# Designing a minibinder against HypA

The surface we are covering on the hydrogenase maturation factor HypA has two parts. One is the exposed edge of a β-strand near the C-terminus. Beside it lies a largely hydrophobic patch formed by the N-terminal helix and a neighboring helix. Our 75-residue minibinder pairs two strands with that edge and lays two helices across the patch.

Here is the target: MHELAIAQGIAEAVDAQAQNHQATHVRDIHLQIGEAQGVVNDSLTFCFEMVASLYPLLEGSRLSIEFIPYRARCQHCASEFTVINFIRQCPACQGWETEIISGTEMQIVDIEIDTTMQAEE

And here is the starting binder: NRKRLRLDMRIVPRGGHNEERLEKLERKMEEKVERKGDEKTREMLRRFRRLMEEEMEDEEDYYAEEIEVEEVEID

A model of the two together, with the target as the first chain:
Amino acid sequence: MHELAIAQGIAEAVDAQAQNHQATHVRDIHLQIGEAQGVVNDSLTFCFEMVASLYPLLEGSRLSIEFIPYRARCQHCASEFTVINFIRQCPACQGWETEIISGTEMQIVDIEIDTTMQAEE
Amino acid sequence: NRKRLRLDMRIVPRGGHNEERLEKLERKMEEKVERKGDEKTREMLRRFRRLMEEEMEDEEDYYAEEIEVEEVEID
Repeated sequence: MHELAIAQGIAEAVDAQAQNHQATHVRDIHLQIGEAQGVVNDSLTFCFEMVASLYPLLEGSRLSIEFIPYRARCQHCASEFTVINFIRQCPACQGWETEIISGTEMQIVDIEIDTTMQAEE
Repeated sequence: NRKRLRLDMRIVPRGGHNEERLEKLERKMEEKVERKGDEKTREMLRRFRRLMEEEMEDEEDYYAEEIEVEEVEID
């Protein structure tokens, strides 16, 4: 679903950064993705492999995904809880006034690249 | 030589027409098939087209916002 569009955005961004740093290949791409984003790991990995094959610097690179739990805190009773099935209702008091603590992450953290040897200015 | 680059780039929706971007990507894959013509590339195009048929609506594209880039040591 969204995984193809996400994969394309990642590939475009990483390719640009790799070129800006004179990479000869990107080996690994480290992502943090919050579980509140609803991204399926196998789907994103498959879509990325397909999209990356169109970018010579990215073909064969590894996608390393760190999933961050979807957690919230109740504003009425201060209970912290893991959100289940995207239902952000406090399990202690059944209130709906809850704020997200984690799980909305969607970012490229770092990449590992190969470069030519270096006398850069 | 190996380097690790810290990017800290947020992936955000772009609010564009997803169909046009997918069609452009398909054309790039078709061009690759015409140039190389191997079975791996043809299979990739077939799978891409199947995926397109399943996702042919959403207006969202994604891009990454740059925050800060720095070189870190290999662990």

Every structure here is predicted, and every effect comes from comparing computed interfaces rather than from measurement. Each variant is built on the best design so far, which we call the reference, and is judged against it. Substitutions always refer to the binder.

1. M9P is predicted to weaken binding. In the reference, binder M9 rests against target A13 and Q17 and forms a backbone hydrogen bond with target I108. Proline has no amide hydrogen and fits poorly in a strand, so it probably disrupts the pairing. The variant cannot be placed on the target with confidence, however, so its contacts are unknown.

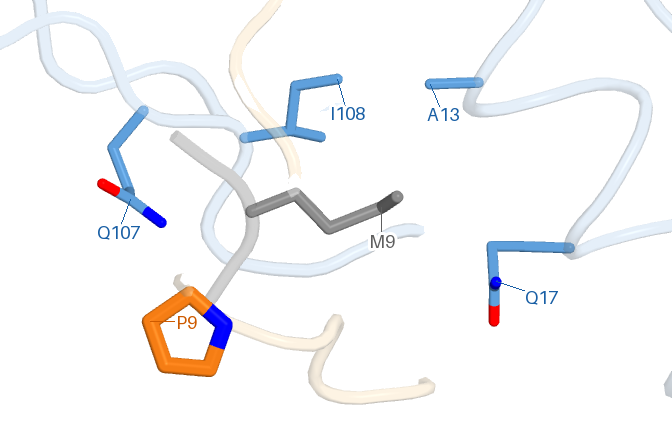
M9P beside target A13, Q17, Q107 and I108, with the old side chain in gray, the new one in orange and target residues in blue. Only one of the repeated predictions is pictured each time, with dashes for its possible hydrogen bonds; the text counts only contacts that most of the models share.

2. L25M scores about level with the reference. This position, on the binder's first helix, touches target Q8, V51 and L54 with either side chain. One medium-sized hydrophobic residue seems to stand in for another, and we keep the leucine.

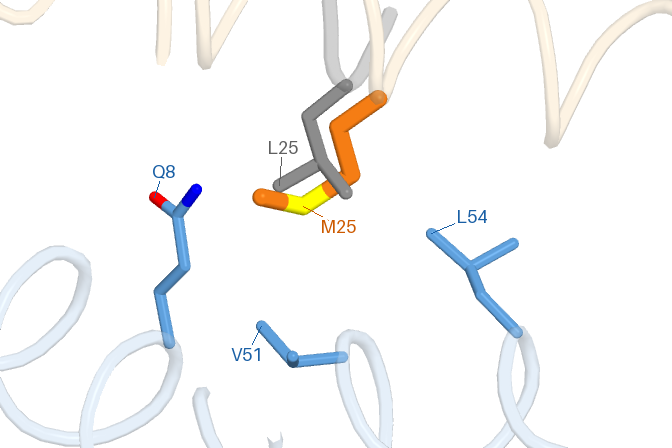
L25M with target Q8, V51 and L54.

3. D8N/M9A/R14K/E57K leaves predicted binding about the same. Alanine gives up the methionine's contacts with target A13 and Q17, but binder positions 8 and 9 keep their backbone hydrogen bonds. Positions 14 and 57 have no lasting contact before or after, and some packing shifts elsewhere. Set beside the proline result, this suggests that the backbone at position 9 matters more than the side chain.

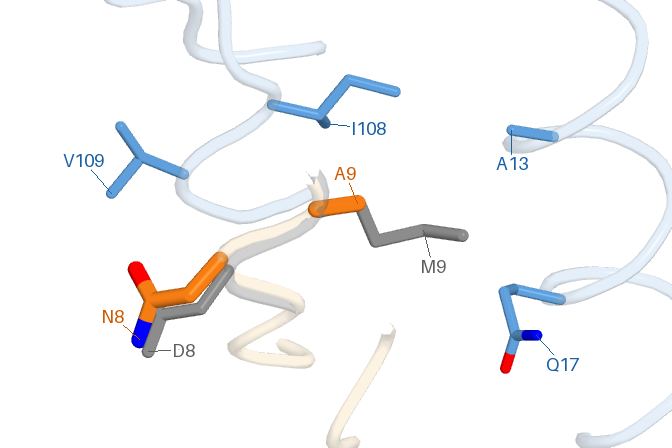
M9A and D8N with target A13, Q17, I108 and V109.

4. D8N/N18L is computed to be neutral. Binder N8 keeps the backbone bonds to target I108 and V109, and L18 settles against target A5, which the asparagine only grazes. Binder E55 also gains hydrogen bonds to the backbone of target E3 and L4. The added contacts bring no clear benefit, so the starting design remains the reference.

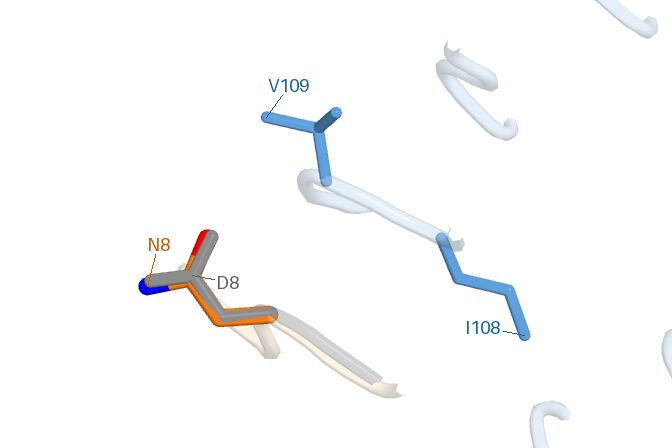
D8N next to target I108 and V109.

5. With L7M/L51I, we see no clear change in predicted binding. Binder M7 retains the leucine's contacts and also reaches target V14 and I108. On the second helix, I51 stays against target L4 but trades target M50 for F46 and C47. Both sites appear to tolerate a different hydrophobic shape, and the pair is set aside.

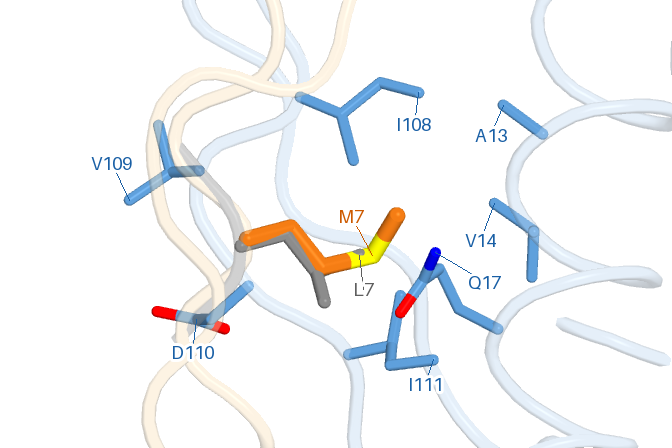
L7M among target residues including V14, Q17, I108 and I111.

6. F48M/L51I is predicted to strengthen binding. Binder M48 keeps the phenylalanine's contact with target M50 but lets go of target L4, which binder L25 now reaches. Binder I51 again meets target L4, F46 and C47, and binder K32 gains target L54. Replacing a rigid ring with a flexible chain may help the helices settle onto the patch. Variant 5 also contains L51I, which points toward F48M or the combination, but F48M is not tested alone. Both go into the new reference.

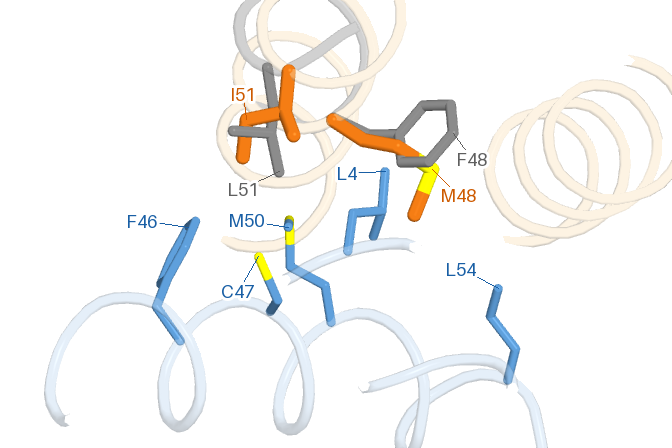
F48M and L51I with target L4, F46, C47, M50 and L54.

7. R10K makes little computed difference. Arginine and lysine both only brush target M106 and Q107, and the positive charge is preserved, so there is little here to gain or lose. The reference stands.

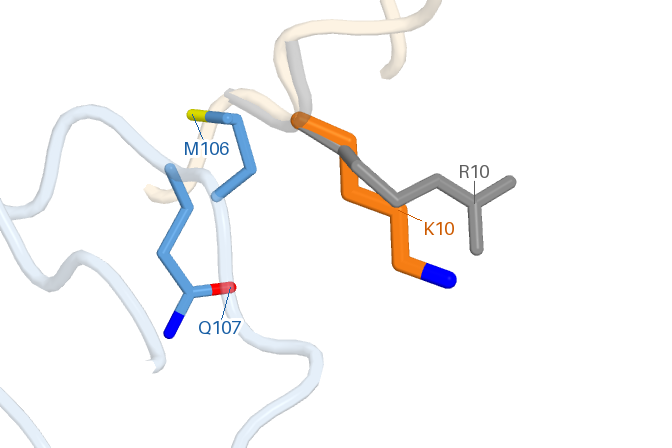
R10K near target M106 and Q107.

8. M48V/Y62R is expected to be a weaker binder. The short valine hardly reaches target M50. Binder Y62 lies against target H2, A5 and I6, whereas arginine finds no stable partner. The whole binder shifts, bringing its P13 and R14 to target A5 while its M9 and L25 lose packing. Lost hydrophobic contact is a plausible cause, though we cannot divide the blame between the substitutions.

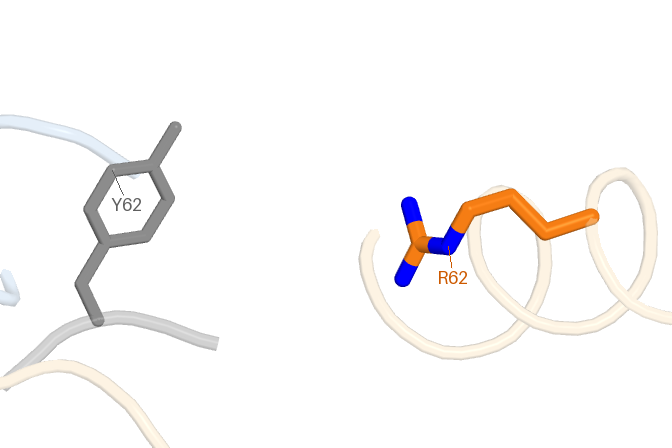
Y62R, with the old binder overlaid on the new pose and no target residue near enough to draw.

9. I11M/L25A/E55R/D61N scores below the reference. Binder E55 accepts hydrogen bonds from the backbone of target E3, L4 and A5, at the start of a helix, where free amide groups suit a negative charge. Arginine loses these bonds and touches only target M1. Alanine at 25 gives up packing against target L4, V51 and L54. Binder M11 preserves most of the isoleucine's contacts, and position 61 stays out of contact. The changes at 25 and 55 are the likeliest causes, but neither is isolated.

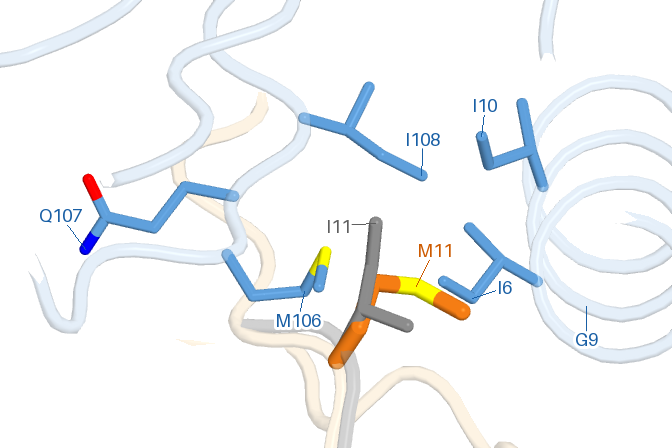
I11M among target residues including G9, I10, M106 and I108.

10. For R4K, predicted binding is essentially unchanged. Binder R4 forms salt bridges with target D110 and E112, while lysine merely rests against D110. These bridges apparently contribute little, perhaps because water competes well for surface charges. We keep the arginine.

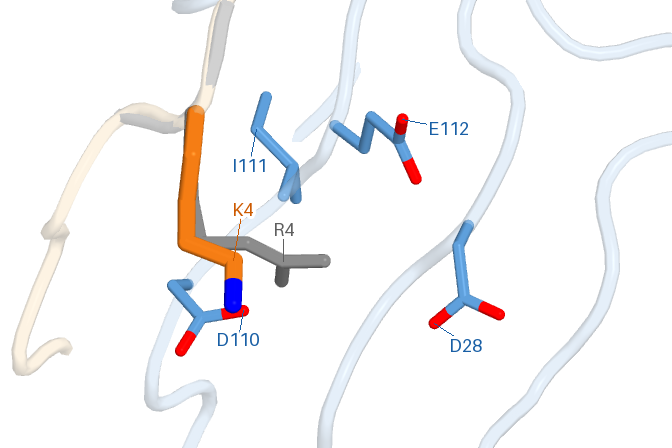
R4K with target D28, D110, I111 and E112.

11. D58T scores on a par with the reference. Threonine still touches target H2 but loses the aspartate's hydrogen bond to it. That bond looks dispensable, although removing it offers no advantage, and D58 stays.

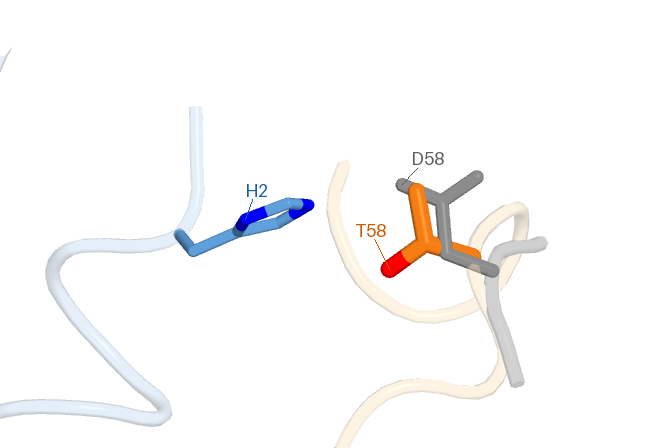
D58T beside target H2.

12. L25F/E55W is computed to be unfavorable. Binder F25 holds on to target V51 and L54 but loses target L4, as does binder L22. Tryptophan at 55 lies against target L4, A5 and Q8, yet cannot reproduce the glutamate's hydrogen bonds to the backbone. As in variant 9, uncapping the target helix may be costly, but again position 25 changes at the same time.

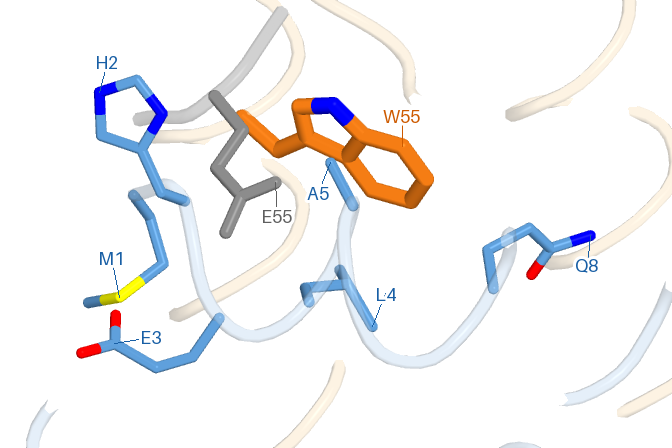
E55W with target M1, H2, E3, L4, A5 and Q8.

13. A64G has no appreciable effect on predicted binding. The alanine only skims target G9, A13 and I108, and glycine makes no consistent contact. Elsewhere, binder Y62 slips off target A5 and I6, while binder K32 gains a hydrogen bond to target S53. The reference is still variant 6.

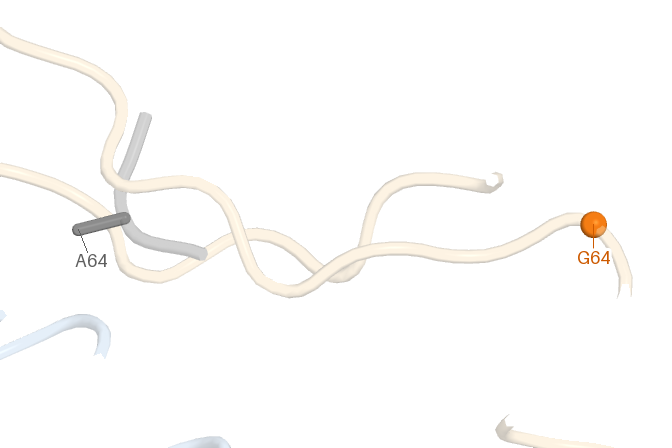
A64G, with the old binder superimposed on the new pose and no target residue within drawing distance.

14. D61Y is predicted to strengthen binding by a large margin. Neither aspartate nor tyrosine makes a persistent contact with the target. Elsewhere, binder N1 gains target M117 and binder M9 loses its packing against target I108, so the contacts do not explain the gain. Tyrosine favors strands more than aspartate does and might steady the binder's third strand, but that is conjecture. This variant becomes the reference.

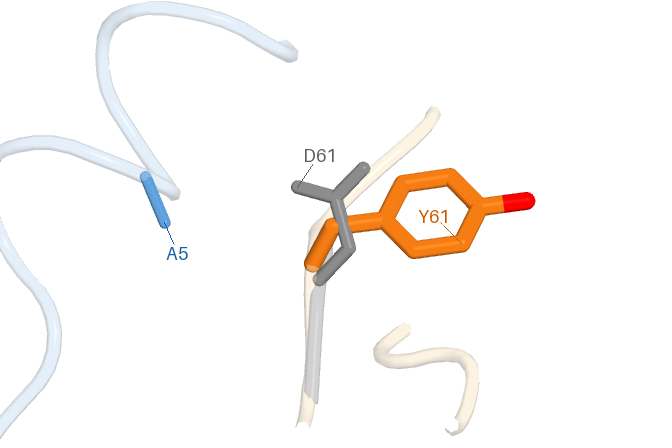
D61Y with target A5.

15. We expect a weaker binder from L5S/N18I/L25I/Y63I. Binder L5 nestles among target H21, I111 and I113. Serine keeps H21 and the backbone bond to I111, but loses the packing against the isoleucines. Binder I25 loses target V51, while I18 and I63 make no lasting contact. A small polar residue at a hydrophobic site is a reasonable suspect, though the other substitutions may share the cost.

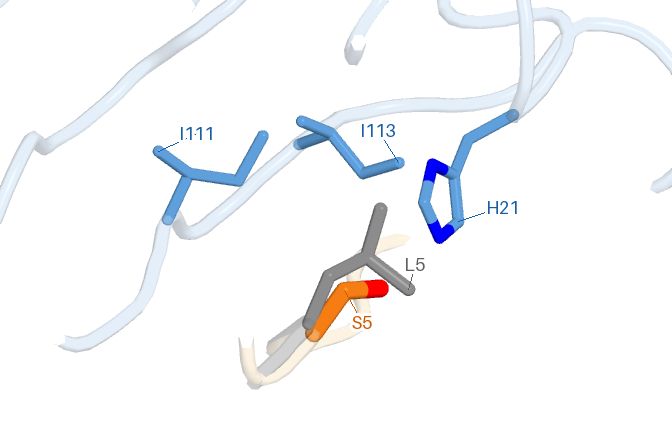
L5S against target H21, I111 and I113.

16. M44W comes out about even with the reference in predicted binding. Binder M44 touches target E49 and M50, and the larger tryptophan extends to target F46 and S53 as well. Meanwhile, binder I51 loses target C47, which may offset the wider coverage. Variant 14 remains the reference.

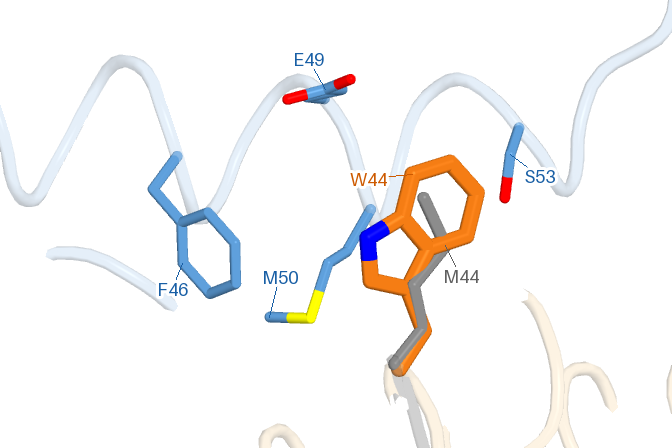
M44W with target F46, E49, M50 and S53.

17. D8N/L22F/M44W/E60I scores above the reference. Binder F22 spans target L4 and A5, where leucine reaches only L4. Binder W44 spreads out as before, N8 keeps its backbone bonds, and I60 lightly touches target H2 and A5. Binder M52 joins the packing around target L4, while binder I51 loses target F46 and C47. M44W alone is neutral, as are the earlier variants containing D8N, so the gain may come from L22F, E60I or the combination. All four are carried forward.

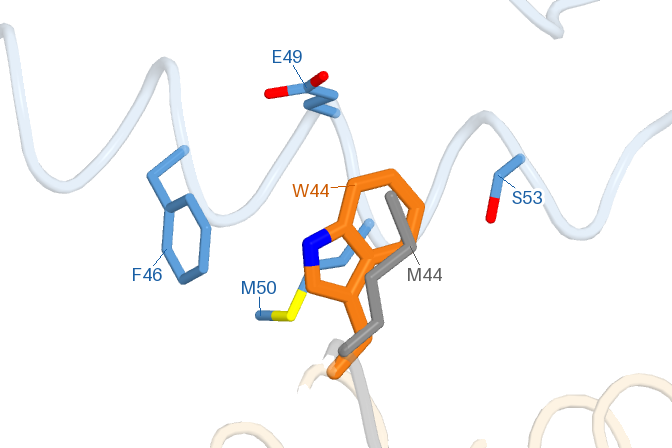
M44W in the combined variant, beside target F46, E49, M50 and S53.

Variant 17 is our best design overall. It carries D8N/L22F/M44W/F48M/L51I/E60I/D61Y, is predicted to bind far more strongly than the starting design, and has a confidently modelled interface.

Here is its sequence: NRKRLRLNMRIVPRGGHNEERFEKLERKMEEKVERKGDEKTREWLRRMRRIMEEEMEDEIYYYAEEIEVEEVEID

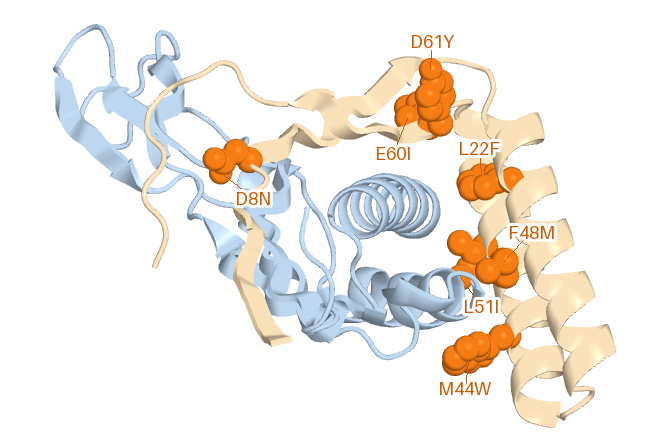
The final complex, with the target in pale blue, the binder in pale orange and side chains that differ from the start as orange spheres.

So what does HypA want from a binder? Along the strand edge, the predictions favor intact backbone pairing between binder positions 1, 3, 5, 7, 8, 9 and 11 and the target stretch from M106 to T115. Hydrophobic side chains at binder positions 5, 7 and 11 accompany that pairing. The long side chain at 9 and the salt bridges at 4 appear optional.

On the helical patch, the predictions favor hydrophobic residues fitted around target L4, A5, M50 and L54. The best design supplies aromatic rings at binder positions 22, 44 and 62, leucine at 25, methionine at 48 and isoleucine at 51, with glutamate at 55 capping the target's N-terminal helix. Extra contact alone often changes nothing, whereas tyrosine at binder position 61 is strongly favored without any steady contact.

The predictions argue against proline in the paired strand. More tentatively, since these substitutions come in groups, they disfavor serine at binder position 5, alanine, isoleucine or phenylalanine at 25, valine at 48, arginine at 62, and giving up the capping glutamate at 55.